Target, a bacterial DUF2442 domain-containing protein: MLQPKVTAVKPLPDYKLLLDFETGEKKIFDVGPYIQGDWYGKLRDISVFHTVHIAGHTVAWADGQDIAPHELYDDSVPAS

Starting binder, a nanobody (VHH): EVQLVESGGGLVQAGGSLRLSCVASGIDVSLNPLAWYRQPPGNERDWVATIYLDKAHYADSVKGRFTVSRDNAKNTLYLQMNSLEPEDTATYYCWDNMRQIWGQGTLVTVSS

Predicted complex (target, then binder):
Amino acid sequence: MLQPKVTAVKPLPDYKLLLDFETGEKKIFDVGPYIQGDWYGKLRDISVFHTVHIAGHTVAWADGQDIAPHELYDDSVPAS
Amino acid sequence: EVQLVESGGGLVQAGGSLRLSCVASGIDVSLNPLAWYRQPPGNERDWVATIYLDKAHYADSVKGRFTVSRDNAKNTLYLQMNSLEPEDTATYYCWDNMRQIWGQGTLVTVSS
Repeated sequence: MLQPKVTAVKPLPDYKLLLDFETGEKKIFDVGPYIQGDWYGKLRDISVFHTVHIAGHTVAWADGQDIAPHELYDDSVPAS
Repeated sequence: EVQLVESGGGLVQAGGSLRLSCVASGIDVSLNPLAWYRQPPGNERDWVATIYLDKAHYADSVKGRFTVSRDNAKNTLYLQMNSLEPEDTATYYCWDNMRQIWGQGTLVTVSS
């Protein structure tokens, strides 16, 4: 596994996530581009969005939506 | 200052029921996303359920058996656990997702 493991997730306004990685990095991931169609569109409901949690090497929501681990790290930006 | 204190854990036989409580201070349980997690012995913490805006969502493994509720007057979150299985044995934690704060946990042991 080349990408660092995510260790914490905090939902932010505007469908963003604050992520902590095992490297000590903090990064912001924008879920907004994913929130389309029937499956991922369910995340638009903020009661669902706030179900986000660590699931293995990634994050997941209550209904089983997740983000590929490589995308989670590679497409997020440094929080500072 | 936010604090979460869990209670109600104990030893229960398979098929039994137990209700856990999480008393909150420093936040209003009716206005904040709050969650239950559990940590089985020797394993990572697993998400169990979240309640926000009067909507509750559950992990598949507990759906239909566990129910989250609140008592706003007591500022308390509950987890009602029915039809308990040995696999439900874990330390159960209350979690404030916005503030990233855990309670200290309450142990549930389900015997066969």

The site centred on a largely helical stretch of the target from D45 to H53, with further contacts at K5, the strand residues V9 to P11, and the loop residue A62. Residues are numbered sequentially along each chain, without an antibody scheme. All structures and binding outcomes here were predicted by computation, and none was measured.

In the starting model, the binder's CDR2 lay against target D45, I46, S47, H50, T51 and A62. CDR1 touched target H50, and CDR3 reached both H50 and the strand. From the binder's framework, Y37 and W47 rested against target H53, with W47 also meeting T51 and A62, while E44 formed a salt bridge with target K5. Each mutant was made from, and compared with, the best design so far, called the incumbent.

## Mutant 1: position 52

Swapping Y to K at position 52, in CDR2, was predicted to be strongly deleterious. The tyrosine had packed against target I46 and H50, whereas the lysine mutant could not be placed reliably on the target. A flexible, charged chain was probably a poor substitute for a broad ring on this helical surface.

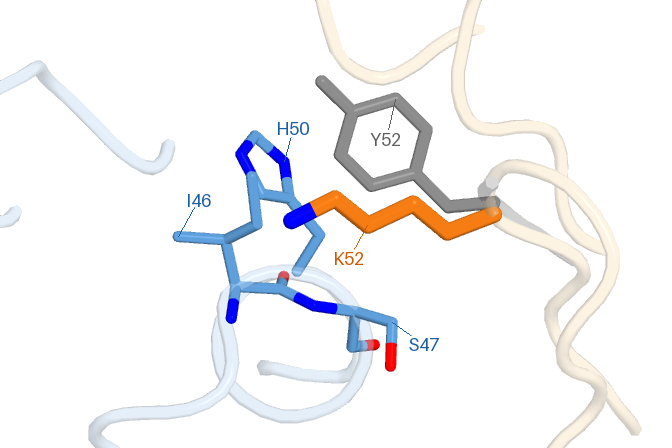
Y to K at position 52, overlaid on the earlier design's pose, with the old side chain in gray, the new one in orange and target I46, S47 and H50 in blue. In every panel, a dashed line is a polar contact in that particular model; a bond that most other predictions lack is treated as absent in the text.

## Mutant 2: positions 50 and 55

Two CDR2 swaps, T to I at position 50 and K to R at position 55, were together predicted to be highly deleterious. Binder T50 had rested on target T51, and binder K55 had formed a salt bridge with target D45 while lying against S47. The mutant gave no dependable complex, and this result alone could not assign the loss to either swap.

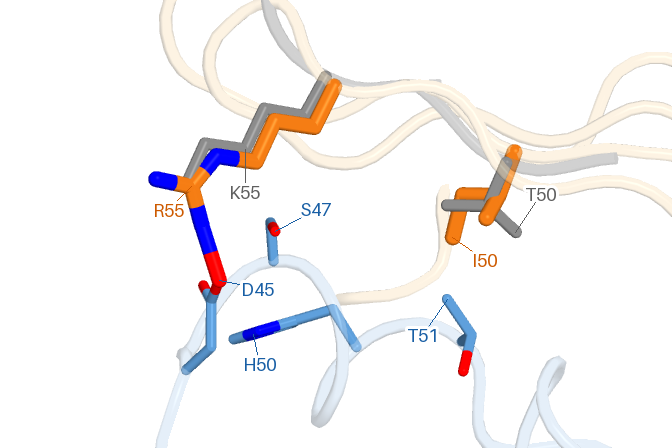
T to I at position 50 and K to R at position 55, with target D45, S47, H50 and T51.

## Mutant 3: position 98

In CDR3, M to V at position 98 was predicted to be neutral, and it was not kept. The methionine's backbone had hydrogen-bonded to target K10, while valine only grazed K10 and H50. Elsewhere, binder H57 gained packing against target S47. The long methionine side chain appeared to contribute little.

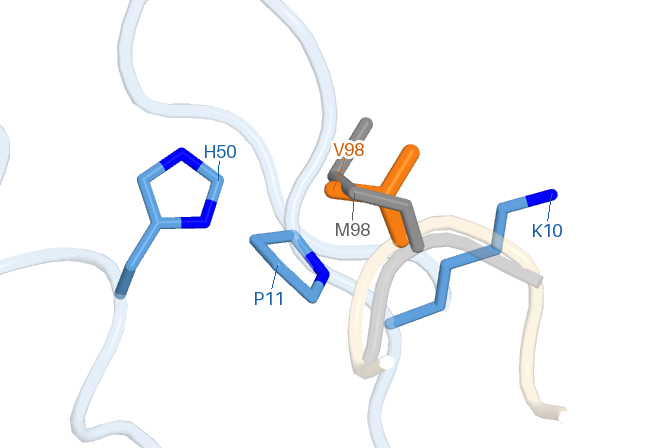
M to V at position 98, beside target K10, P11 and H50.

## Mutant 4: position 50

On its own, T to I at position 50 was predicted to be severely deleterious. The swap replaced a small hydroxyl-bearing residue next to target T51 with a larger hydrophobic one, and no trustworthy binding arrangement emerged. It was therefore sufficient to account for the loss in mutant 2. The starting design remained the incumbent.

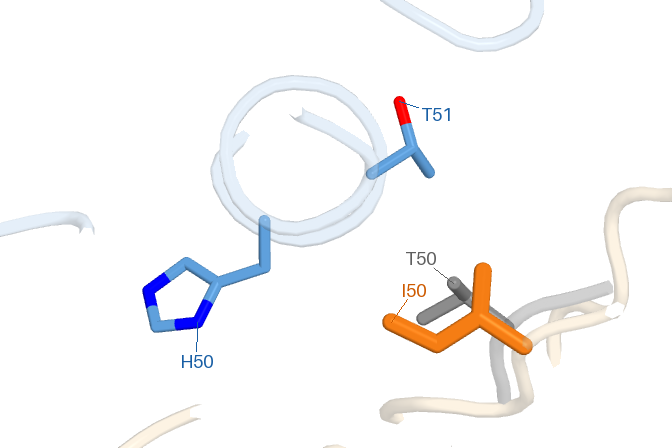
T to I at position 50, with target H50 and T51.

## Mutant 5: positions 55 and 97

Combining K to R at position 55 with N to Q at position 97, in CDR3, was predicted to be beneficial, and this mutant became the incumbent. Arginine preserved the salt bridge to target D45 and the contact with S47. Glutamine, like asparagine, lay against target P11 and hydrogen-bonded to the backbone of target H50. Binder H57 also gained packing on target S47.

Both swaps retained the original chemistry with a longer reach, which may have improved the geometry of existing contacts. This comparison could not separate their contributions.

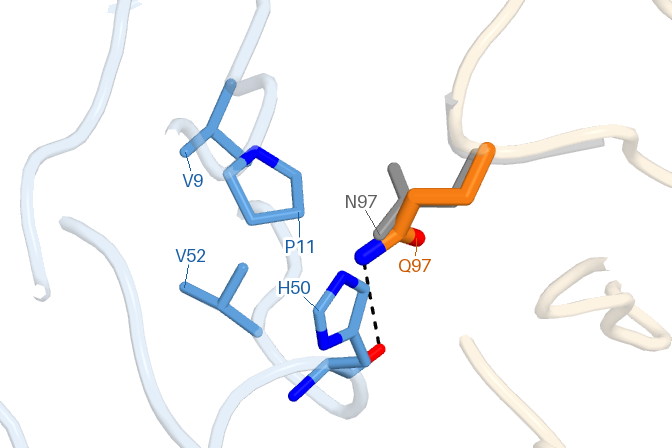
N to Q at position 97, among target V9, P11, H50 and V52.

## Mutant 6: position 33

The CDR1 swap of P to E at position 33 was predicted to be deleterious. Glutamate maintained the proline's packing against target H50 and added a hydrogen bond to it, so the contacts did not explain the decline. Losing proline's rigidity, or partly burying a charge, may have cost more than the bond returned.

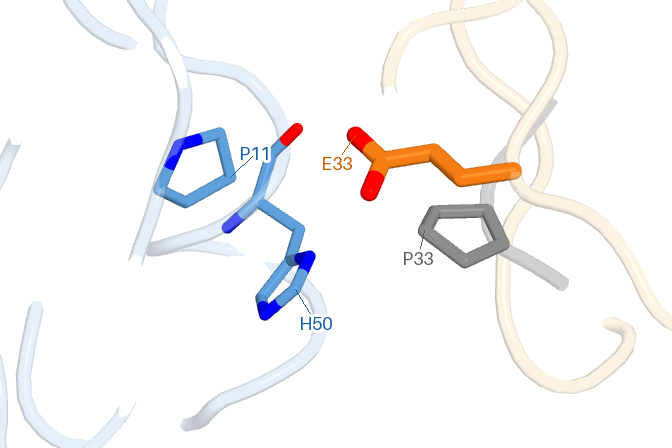
P to E at position 33, near target P11 and H50.

## Mutant 7: position 52

A strongly deleterious effect was predicted for Y to I at position 52. Isoleucine still touched target H50 but met S47 in place of I46. Binder P33 lost its contact with target H50, although binder H57 gained a hydrogen bond to the target's S47 backbone. Hydrophobic character alone seemed unable to replace the size and flat shape of tyrosine.

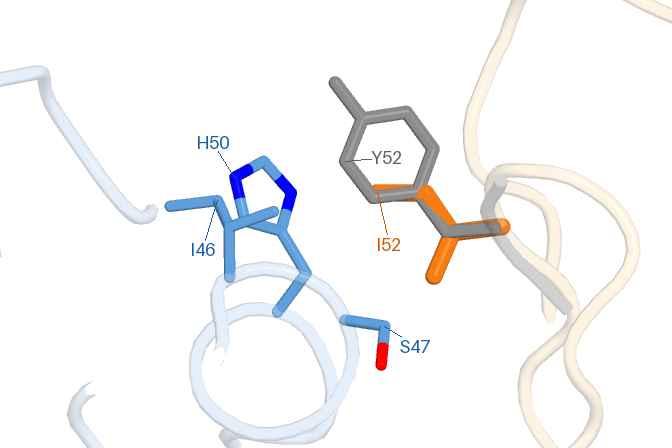
Y to I at position 52, with target I46, S47 and H50.

## Mutant 8: position 57

Changing H to N at position 57, in CDR2, was predicted to be deleterious. Histidine had hydrogen-bonded to target S47 and packed against S47, V48, T51 and A62. Asparagine retained only the contacts with T51 and A62, suggesting that the smaller amide could not span this patch as the ring did.

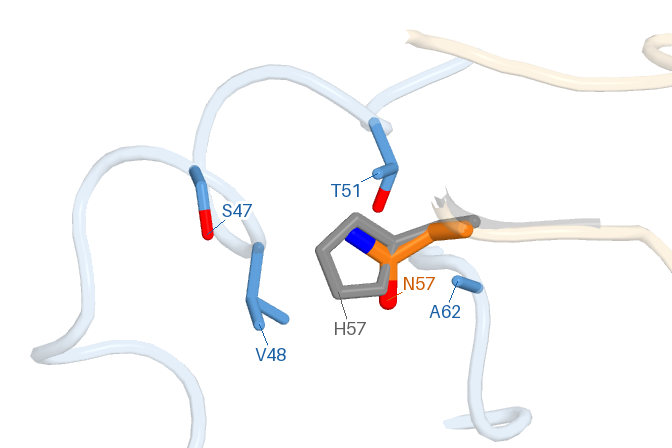
H to N at position 57, facing target S47, V48, T51 and A62.

## Mutant 9: position 50

Made in the incumbent carrying R55 and Q97, T to I at position 50 was predicted to be beneficial and was carried forward. Threonine had contacted only target T51, whereas isoleucine reached target H50 as well, plausibly filling more space against the helix.

The same swap had been very costly in mutants 2 and 4. This sequence differed from mutant 2 only in having Q rather than N at position 97, so the tolerance for isoleucine depended on that residue. Binder I50 and Q97 both touched target H50, and the longer glutamine may have let the helix sit in a way that accommodated the extra bulk.

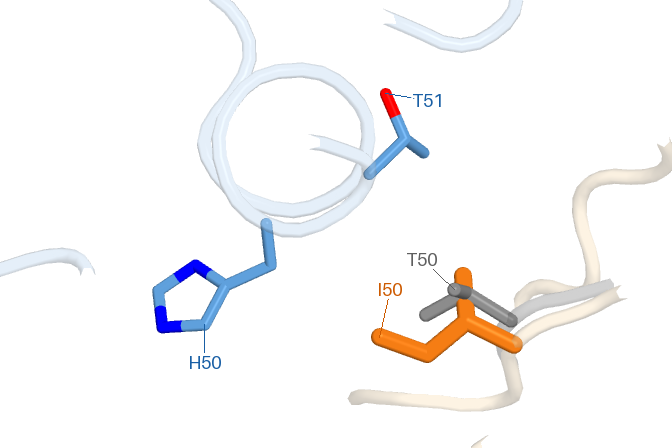
T to I at position 50, alongside target H50 and T51.

## Mutant 10: position 98

The swap of M to D at position 98 was predicted to be beneficial, giving a new incumbent. The backbone hydrogen bond to target K10 persisted, and no new contact accounted for the gain. A negative charge near that lysine may have been favorable in a way that methionine and valine were not, although no salt bridge was seen.

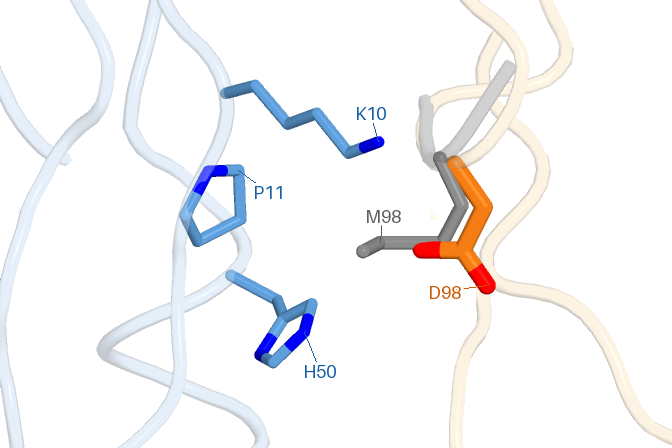
M to D at position 98, with target K10, P11 and H50.

## Mutant 11: position 55

Reverting R to K at position 55 was predicted to be neutral, so arginine stayed. Either residue formed the salt bridge with target D45 and lay against S47. Their equivalence hinted that the gain in mutant 5 had come mainly from binder Q97, though the surrounding sequence had since changed.

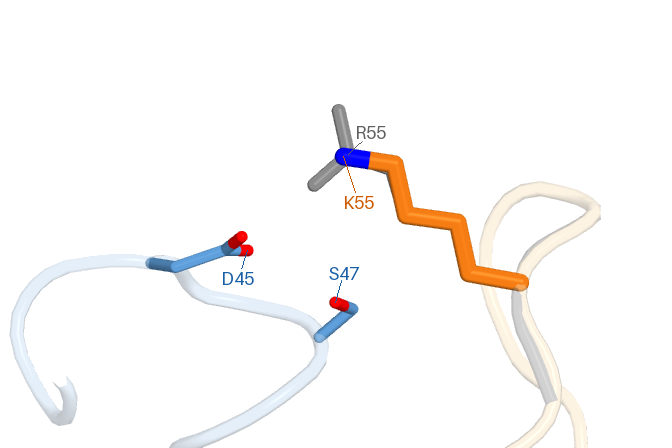
R to K at position 55, beside target D45 and S47.

## Mutant 12: position 55

For R to L at position 55, the predicted effect was strongly deleterious. Leucine kept the packing against target S47 but had no charge to pair with D45. The salt bridge thus appeared to be the main contribution of this position.

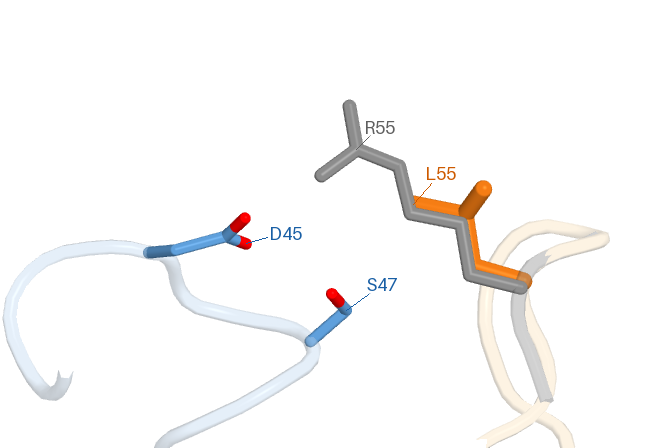
R to L at position 55, with target D45 and S47.

## Mutant 13: position 53

Another CDR2 swap, L to F at position 53, was predicted to be deleterious. Leucine had only brushed target I46, and phenylalanine made no consistent contact with the target, while binder R55 gained a hydrogen bond to target S47. These small changes left the decline unexplained, but the larger ring added no packing at this edge of the site.

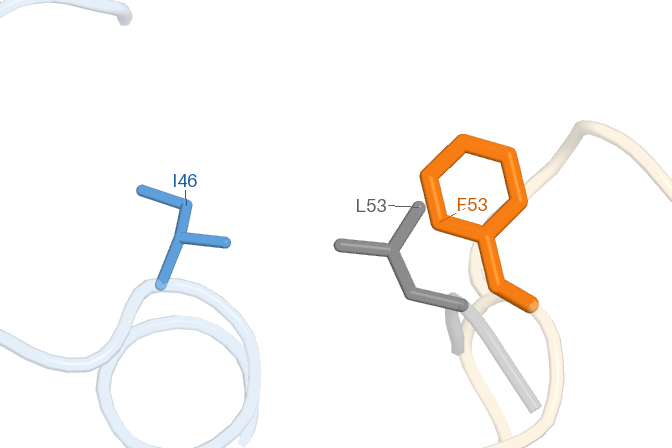
L to F at position 53, shown with target I46.

## Mutant 14: position 55

Swapping R to T at position 55 was predicted to be deleterious. Threonine still touched target S47, but the salt bridge to D45 was gone. Binder Q100 also lost its packing on target K10, while binder H57 gained a hydrogen bond to the target's S47 backbone. The penalty was smaller than with leucine, perhaps because a small polar residue better suited these polar neighbors.

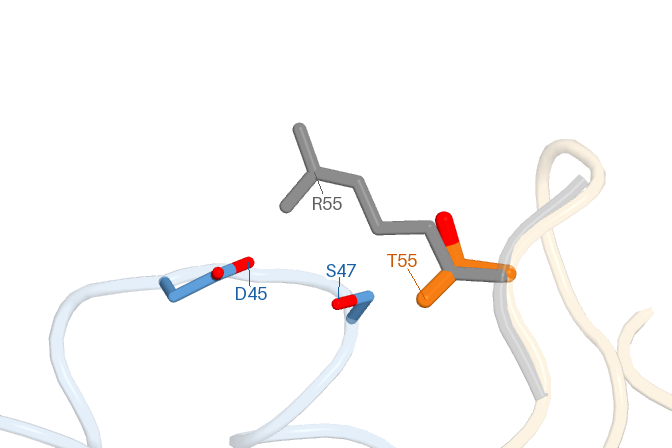
R to T at position 55, near target D45 and S47.

## Mutant 15: position 52

Repeated in the current incumbent, Y to K at position 52 was again predicted to be highly deleterious. The tyrosine by now packed only against target H50, yet replacing it left the binder without a reliable placement. The swaps accepted since mutant 1 had evidently not made the ring dispensable.

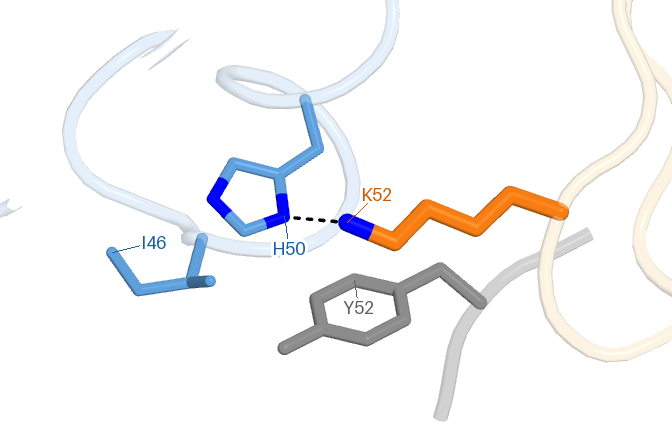
Y to K at position 52, with target I46 and H50.

## Mutant 16: position 52

In the same background, Y to I at position 52 was predicted to be severely deleterious. Isoleucine touched target S47 and H50, but binder P33 and I50 both lost contact with target H50, and binder W47 lost contact with target T51. The spread of these losses suggested that tyrosine helped to seat the helix against the rest of the binder.

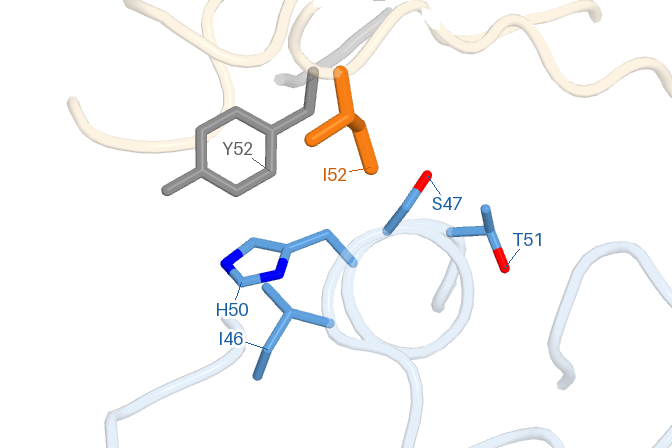
Y to I at position 52, among target I46, S47, H50 and T51.

## Mutant 17: position 55

The prediction for R to Y at position 55 was strongly deleterious. No convincing complex was obtained, so new contacts could not be assessed. Like leucine and threonine, tyrosine lacked the positive charge to pair with target D45, and its bulk may also have fitted poorly beside target S47.

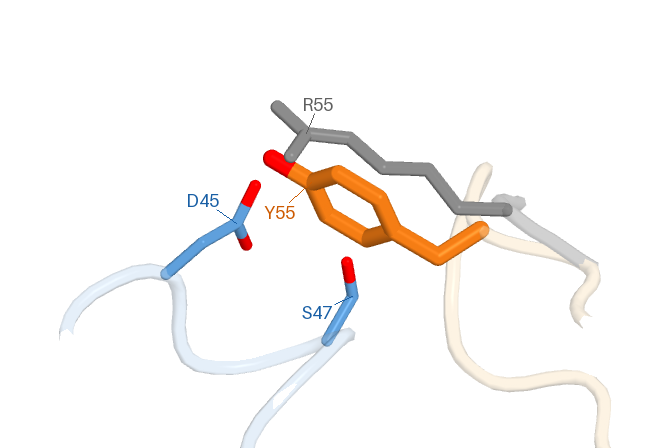
R to Y at position 55, overlaid on the earlier design's pose, with target D45 and S47.

## Mutant 18: position 97

Changing Q to I at position 97 was predicted to be highly deleterious. Glutamine had packed against target P11 and H50 and hydrogen-bonded to the H50 backbone, whereas the mutant's position on the target was uncertain. A branched, nonpolar side chain could not supply the bond that both asparagine and glutamine had made, which probably contributed to the loss.

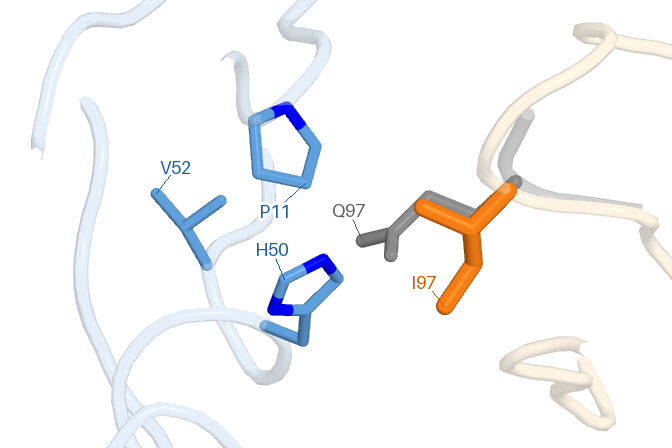
Q to I at position 97, with target P11, H50 and V52.

## Final design

The best design overall was mutant 10: EVQLVESGGGLVQAGGSLRLSCVASGIDVSLNPLAWYRQPPGNERDWVAIIYLDRAHYADSVKGRFTVSRDNAKNTLYLQMNSLEPEDTATYYCWDQDRQIWGQGTLVTVSS

It carried T to I at position 50, K to R at position 55, N to Q at position 97 and M to D at position 98. Together these swaps were predicted to be strongly beneficial relative to the start, and the interface was modelled with confidence.

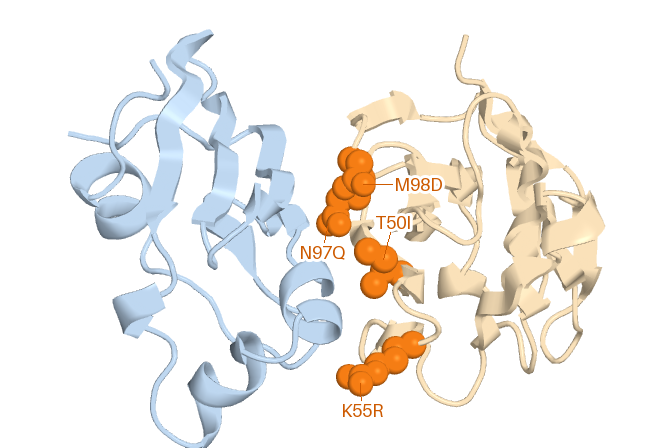
The whole final complex, with the target in pale blue, the binder in pale orange and the side chains that differ from the start as orange spheres.

## What the predictions favored

The predictions favored a binder that surrounded target H50 with proline at position 33, isoleucine at 50, tyrosine at 52 and glutamine at 97, whose amide could bond to the target backbone. Isoleucine at 50 helped only with glutamine at 97 in place. Binder position 55 called for a positive residue, R or K, opposite target D45, and position 57 for the histidine ring across target S47, V48 and T51. Aspartate was the best residue tried at position 98, near target K10. Binder E44, W47 and Q100 completed the interface but were never varied.

The models disfavored replacing the binder's ring at 52 with lysine or isoleucine, removing the charge at 55, and exchanging the amide at 97 for a branched hydrophobe. Glutamate at 33, phenylalanine at 53 and asparagine at 57 carried smaller but clear penalties. The predicted gains came from preserving the existing polar contacts while adjusting reach, packing and charge around them.